Q: The lone cysteine of this phenolic acid decarboxylase lies in a loop at the site facing an 87-residue minibinder. The target sequence is: MENFIGSHMIYTYENGWEYEIYIKNDHTIDYRIHSGMVAGRWVRDQEVNIVKLTEGVYKVSWTEPTGTDVSLNFMPNEKRMHGIIFFPKWVHEHPEITVCYQNDHIDLMEESREKYETYPKYVVPEFAEITFLKNEGVDNEEVISKAPYEGMTDDIRAGRL

The binder starts as: MRELAREIAAEAEEKSPEKQERVRLAARLLGSQYRSPDIEIEFDEDDSIEDILLKILDAFEEGGPEEGERKWLLRRLQQIIDIIRSQ

Co-folded model of the target and the binder:
Amino acid sequence: MENFIGSHMIYTYENGWEYEIYIKNDHTIDYRIHSGMVAGRWVRDQEVNIVKLTEGVYKVSWTEPTGTDVSLNFMPNEKRMHGIIFFPKWVHEHPEITVCYQNDHIDLMEESREKYETYPKYVVPEFAEITFLKNEGVDNEEVISKAPYEGMTDDIRAGRL
Amino acid sequence: MRELAREIAAEAEEKSPEKQERVRLAARLLGSQYRSPDIEIEFDEDDSIEDILLKILDAFEEGGPEEGERKWLLRRLQQIIDIIRSQ
Repeated sequence: MENFIGSHMIYTYENGWEYEIYIKNDHTIDYRIHSGMVAGRWVRDQEVNIVKLTEGVYKVSWTEPTGTDVSLNFMPNEKRMHGIIFFPKWVHEHPEITVCYQNDHIDLMEESREKYETYPKYVVPEFAEITFLKNEGVDNEEVISKAPYEGMTDDIRAGRL
Repeated sequence: MRELAREIAAEAEEKSPEKQERVRLAARLLGSQYRSPDIEIEFDEDDSIEDILLKILDAFEEGGPEEGERKWLLRRLQQIIDIIRSQ
């Protein structure tokens, strides 16, 4: 776990969708979505469970205010990860409600979860490649501190951010 | 982009009330994320879809956008178009 905590990663799915995660400490992540149907969503201070499964394999799992459940397995030395997302039915049908800085809209997420249907869930398992990896230290509030913009992932990779 | 915003609003207004509410919410959430240069966008409950989009564009232009920010806004407007045209 020593080198995993503080990891700042971009993982890129085969369809080219880019997701960004920062392992802020041993129980908290920040994340930001750069492309795809929910591009523009970003979240800070998401509480998570982190487990080292074996040497070089780390599992990060959490539940979101929307009722979405996420479990990710990272293999940083192999530049690879596998994630599974269990979307409530309403998140799959109304993804636009979730495209915001969710920390300012927790009431909307929880109200939507109560208003709309959770089941059946839409389950998405996928492999992705880790296309950026850097340790940014623990509890660094500047790593994911603003909404995404076009070209931000290129700026991150180039060290301009 | 103001012409595009008016076209988006016009197309949305032809849709069901439910679809219009989805579009209105998506547009308001887009506006809440815009933070350059700390210009606060104030939306009224009675704002039309056009009003919301034009308020966002006014704030965007006032901030002096860079190329990446302009392209991002266009991508977000496309997300709204996709809602309008979805089943």

How do they meet?

A: The binder's second helix lies against target Cys100, Glu96, Ile97, His105 and Leu108. Its fourth reaches the target loops around Gly40 and Glu150. Nothing here is assayed; the structures and all effects on binding are a model's predictions.

Q: Does changing binder isoleucine 39 to glutamate and tryptophan 72 to tyrosine disrupt association?

A: No, association is predicted to improve greatly, and this becomes the working design. In the fourth helix, Trp72 rests on both target loops and hydrogen-bonds to the Pro148 backbone. Tyr72 keeps that packing but bonds to the backbone of target His34 and Gly40, which plausibly suits its hydroxyl. Binder Arg76 also gains contacts. Glu39, in a loop, has no lasting target contact, but neither edit can be credited alone.

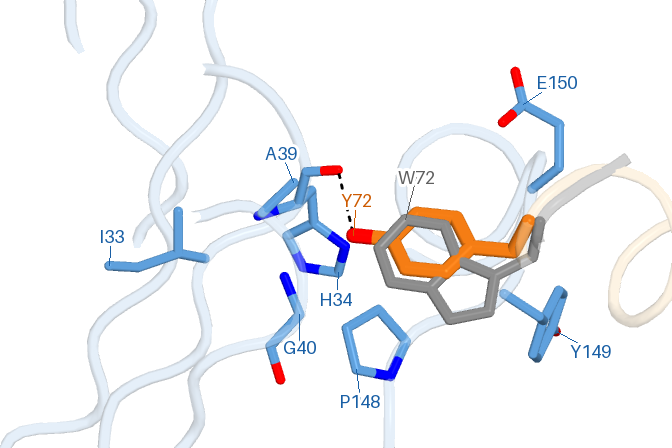
Tryptophan 72 to tyrosine near target His34, Gly40 and Pro148 to Glu150, with the old side chain gray, the new one orange and the target blue. Dashes in these pictures mark polar contacts in a single prediction; only those that persist from model to model count as bonds in the text.

Q: How does leucine 29 to isoleucine stack up against the working design?

A: Behind it in predicted binding, so leucine stays. From the second helix, Leu29 nestles against target Ile97, Cys100, His105 and Leu108. Isoleucine misses His105, and binder Gln33 loses Cys100. Branching next to the backbone probably fits this largely nonpolar patch less well.

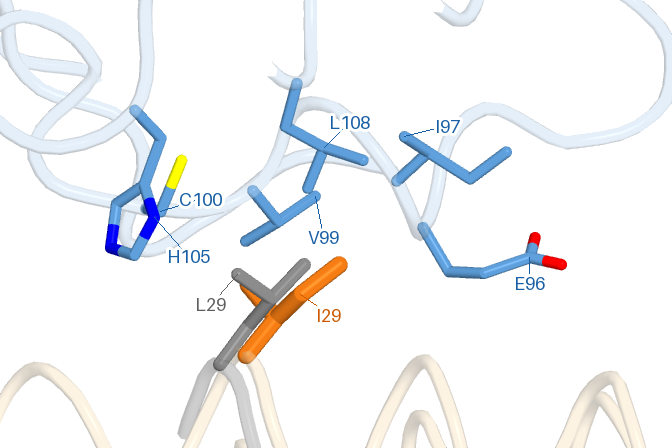
Leucine 29 to isoleucine among target Ile97, Cys100, His105 and Leu108.

Q: Is lysine 15 to leucine with leucine 54 to glutamate affinity-enhancing, affinity-reducing or neutral?

A: Affinity-enhancing, as modelled, and both edits carry forward. Neither position, in a loop and the third helix respectively, holds the target before or after. Binder Gln33 gains hydrogen bonds to target Trp42 and the Tyr101 backbone, while binder Ser32 and Arg35 lose polar contacts. Any benefit seems indirect.

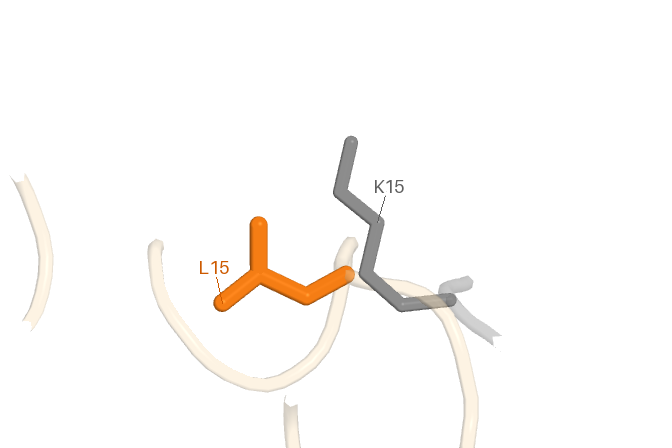
Lysine 15 to leucine, with no target residue near enough to draw.

Q: Is it true that leucine 29 to isoleucine with glutamate 69 to leucine leaves binding unaffected?

A: No, predicted binding drops sharply, and the pair is discarded. Ile29 keeps leucine's partners this time, and fourth-helix position 69 still leans on target Tyr149. However, binder Gln33 and Gly68 lose their bonds to the backbone of target Tyr101 and Glu150, respectively. Isoleucine is already unfavorable alone, so Leu69's share is uncertain.

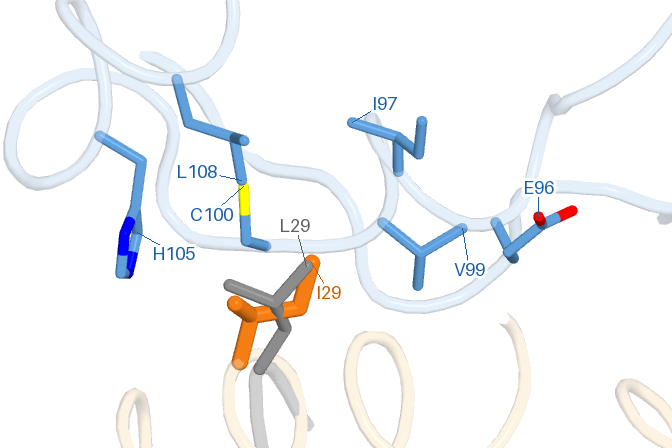
Leucine 29 to isoleucine beside target Ile97, Cys100, His105 and Leu108.

Q: Does arginine 22 to alanine with tyrosine 72 to tryptophan disrupt association?

A: Yes, severely in the prediction, so neither is kept. Arg22, in the second helix, forms a salt bridge with target Glu96 and a hydrogen bond to the Glu93 backbone. Alanine can do neither, and only touches His94 and Ile97. The binder shifts, and Trp72 lacks tyrosine's backbone bonds, just grazing target Pro148 and Tyr149.

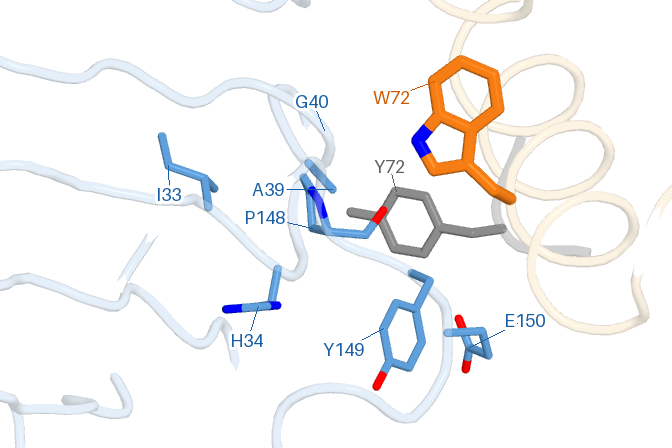
Tyrosine 72 to tryptophan near target His34, Gly40, Pro148 and Tyr149.

Q: Where does alanine 26 to serine with tyrosine 72 to tryptophan stand against the working design?

A: Roughly level in predicted binding, and the working design stays. Ser26, in the second helix, sits against target Glu96 as alanine does. Trp72 gives up the backbone bonds but spreads across both target loops, though binder Gln33 loses some contacts. Tryptophan thus seems tolerable, which points toward Ala22 as the main trouble in the previous design.

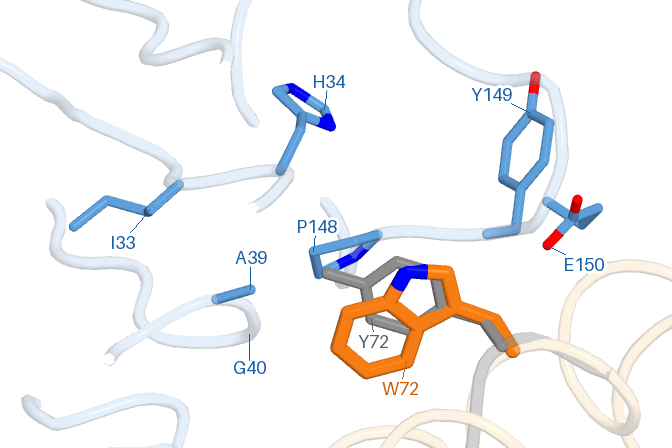
Tyrosine 72 to tryptophan beside target Ala39, Gly40 and Pro148 to Glu150.

Q: How would you classify leucine 29 to asparagine with isoleucine 84 to arginine?

A: Strongly affinity-reducing, by prediction, and not adopted. No reliable bound arrangement emerges, so the new contacts are unknown. The edits put a polar amide where Leu29 covers the nonpolar patch, and a charge where fourth-helix Ile84 rests on target Glu96. Either could be responsible.

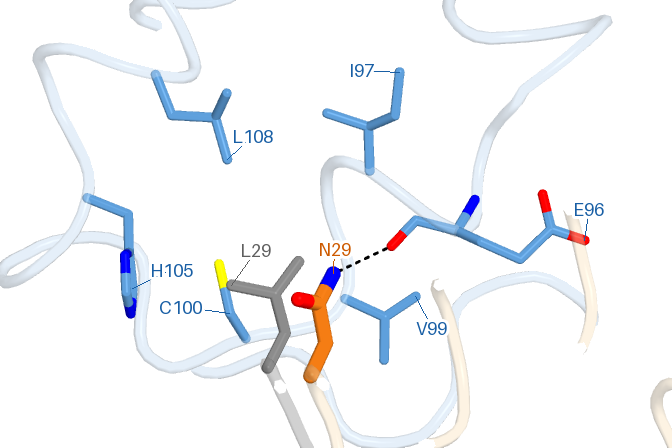
Leucine 29 to asparagine, with target Ile97, Cys100, His105 and Leu108.

Q: Is it true that glutamine 33 to histidine leaves binding unaffected?

A: Yes, predicted binding is essentially unaffected, and glutamine remains. Gln33, in the second helix, hydrogen-bonds to target Trp42 and the backbone of Gly40 and Tyr101. Histidine preserves the backbone bonds and lies against Trp42 instead. Its ring can also donate and accept hydrogen bonds, which likely explains the even trade.

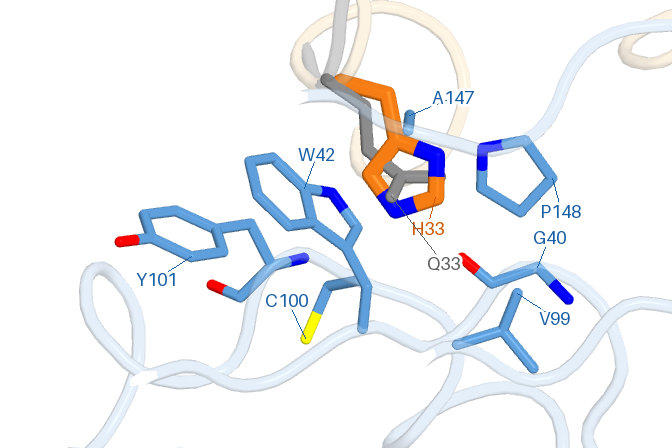
Glutamine 33 to histidine among target Gly40, Trp42, Cys100 and Tyr101.

Q: Does glutamine 87 to leucine disrupt association?

A: No, modelled association is about the same, and the edit is left out. The binder's last residue trades a hydrogen bond to the target Glu93 backbone for a light brush with Glu93 and Pro95. A bond from a chain end, often mobile, may be worth little.

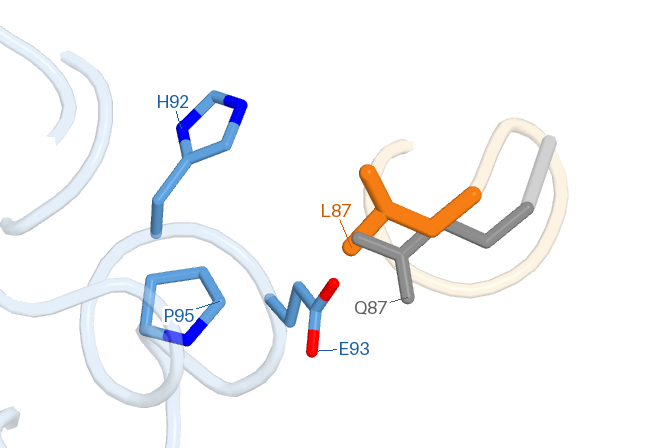
Glutamine 87 to leucine near target His92, Glu93 and Pro95.

Q: How does leucine 25 to histidine with isoleucine 83 to phenylalanine compare with the working design?

A: Far behind it in predicted binding, so both are dropped. Second-helix Leu25 only skims target Ile97, while fourth-helix Ile83 rests on target Met37. With the edits, the binder cannot be placed with confidence. The rings might crowd the interface or disturb the binder's fold, but the contacts cannot say.

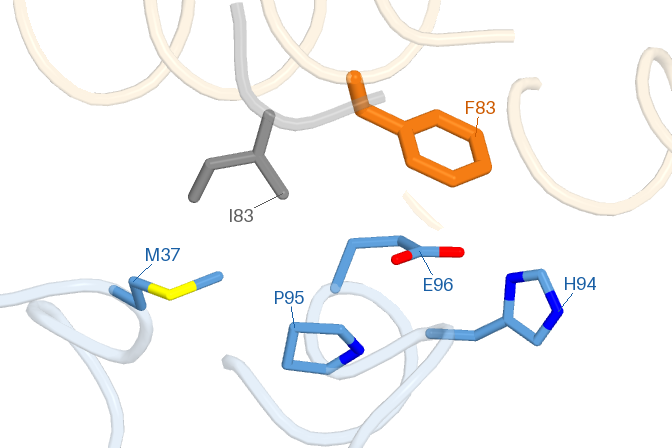
Isoleucine 83 to phenylalanine near target Met37, His94 and Glu96.

Q: Does isoleucine 80 to threonine with isoleucine 84 to tyrosine enhance affinity, reduce it or leave it neutral?

A: It reduces predicted affinity and is not kept. Both fourth-helix isoleucines press against target Glu96. Thr80 hardly reaches it, while Tyr84 keeps contact and adds a hydrogen bond; binder Gln87 loses its bond to target Glu93. The new bond apparently does not repay what is lost.

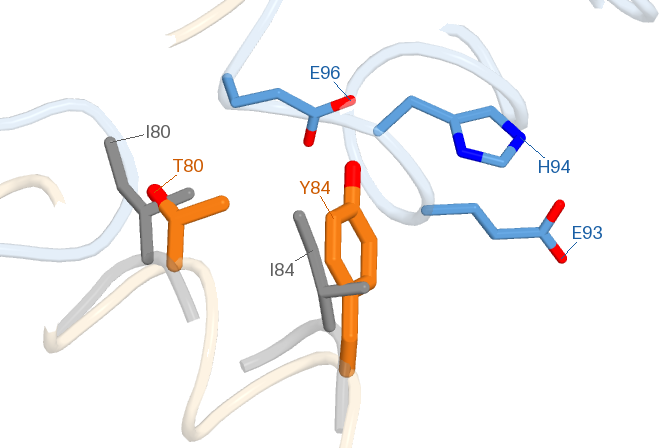
Isoleucine 80 to threonine and isoleucine 84 to tyrosine beside target Glu93, His94 and Glu96.

Q: Would arginine 22 to lysine with isoleucine 83 to valine leave binding unaffected?

A: No, binding is expected to fall, so the working design stands. Lysine keeps the positive charge and bonds to target His94, yet loses the Glu96 salt bridge and the Glu93 backbone bond. The shorter Val83 loses target Met37. Charge alone may not replace arginine's broad guanidinium group, though valine could share the blame.

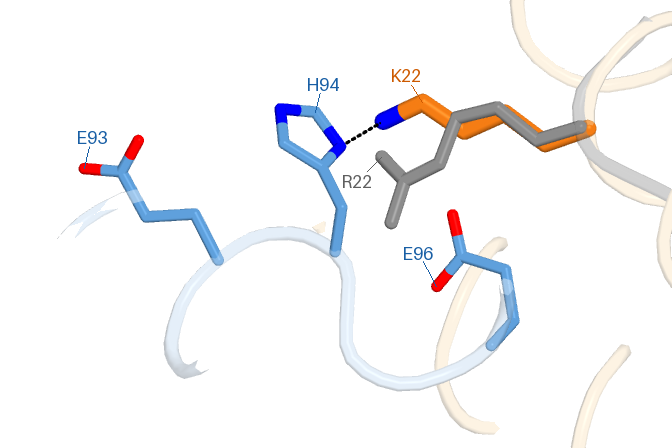
Arginine 22 to lysine facing target Glu93, His94 and Glu96.

Q: Does arginine 22 to glutamine disrupt association?

A: Yes, predicted association weakens, and arginine stays. Gln22 hydrogen-bonds to target His94 and Glu96, but lacks the salt bridge, the packing and the Glu93 backbone bond. This edit comes alone, so it shows arginine's value directly, probably a combination of reach, charge and hydrogen bonding.

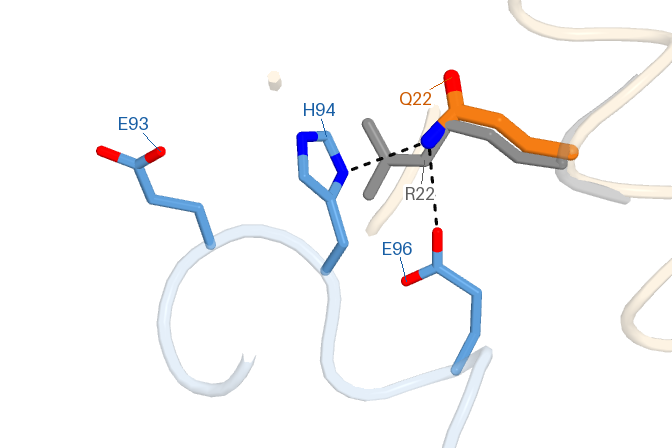
Arginine 22 to glutamine facing target Glu93, His94 and Glu96.

Q: How does leucine 73 to phenylalanine stack up?

A: Ahead in predicted binding, and it joins the working design. Neither side chain at this fourth-helix position makes lasting contact with the target. Binder Tyr34 now meets target Pro148, however, and binder Lys71 meets target Glu150. The larger ring may adjust how the binder's helices sit together.

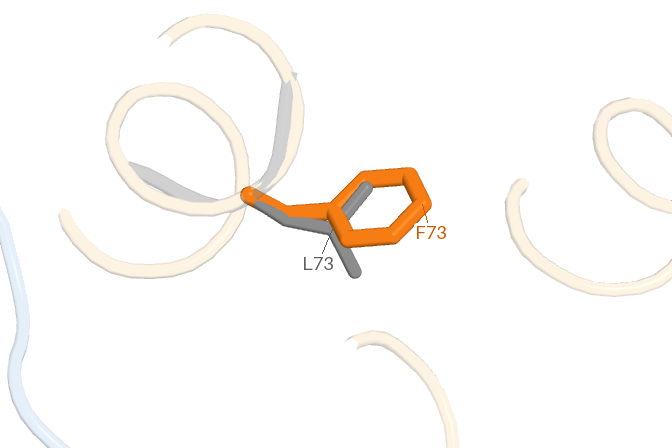
Leucine 73 to phenylalanine, with no target residue close enough to show.

Q: Which class fits arginine 22 to glutamine with arginine 75 to alanine?

A: Heavily affinity-reducing in the model, so both arginines remain. Gln22 retains only a bond to target His94, and fourth-helix Ala75 loses the salt bridge to target Glu150. Binder Tyr34 and Tyr72 also lose some packing. The drop exceeds that of Gln22 alone in the earlier working design, suggesting that Arg75 matters too.

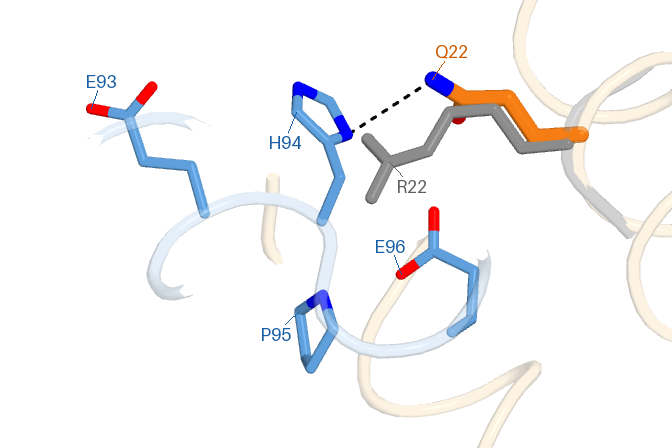
Arginine 22 to glutamine near target Glu93, His94, Pro95 and Glu96.

Q: Is it true that leucine 25 to valine with tyrosine 72 to glutamate leaves binding unaffected?

A: No, predicted binding falls steeply, and neither is retained. Val25 grazes target Ile97 much as leucine does. Glu72 keeps target Tyr149 and bonds to the Glu150 backbone, but loses His34, Gly40 and Pro148 and puts negative charge near Glu150. Lost aromatic packing and repulsion are the likelier causes, although the edits are not separated.

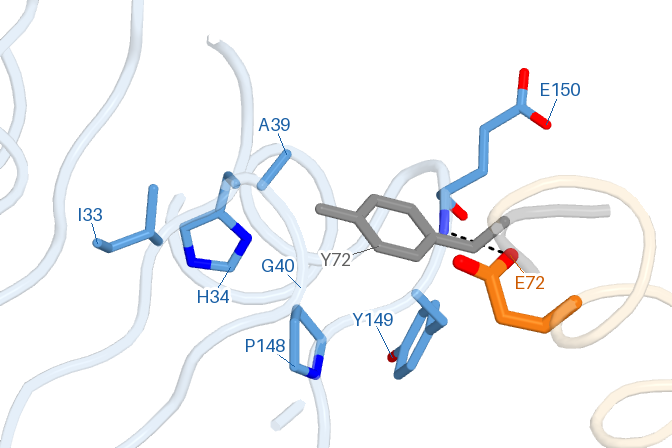
Tyrosine 72 to glutamate near target His34, Gly40 and Pro148 to Glu150.

Q: Which design comes out best overall?

A: The one carrying Leu15, Glu39, Glu54, Tyr72 and Phe73. It is predicted to bind far better than the start, with a confidently modelled interface. Its sequence is: MRELAREIAAEAEELSPEKQERVRLAARLLGSQYRSPDEEIEFDEDDSIEDILEKILDAFEEGGPEEGERKYFLRRLQQIIDIIRSQ

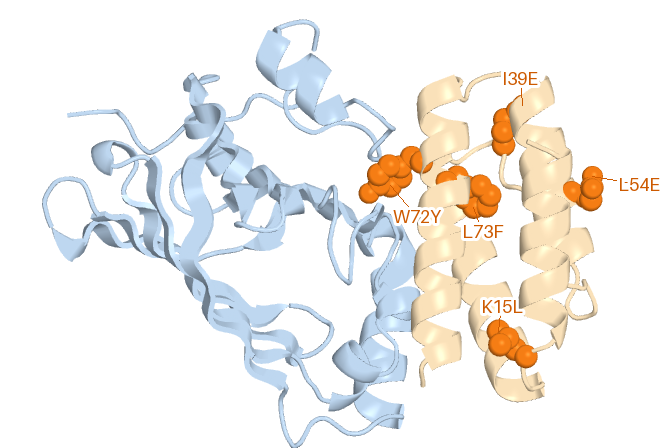
The final complex, with the target pale blue, the binder pale orange and side chains that differ from the start as orange spheres.

Q: What does this target want from a binder?

A: The predictions favor arginine at binder position 22 for target Glu93, His94 and Glu96, and probably at 75 for target Glu150. They favor leucine at 29 on the patch around target Cys100, and glutamine or histidine at 33 to bond with the target backbone. Position 72 suits an aromatic ring spanning target Gly40 and Pro148 to Glu150, with tyrosine adding backbone bonds. Behind the interface, phenylalanine at 73 is favored over leucine.

They disfavor replacing Arg22 or putting isoleucine at 29. On evidence from paired edits only, they also caution against a polar residue at 29, an acid at 72, and replacing the isoleucines at 80, 83 and 84.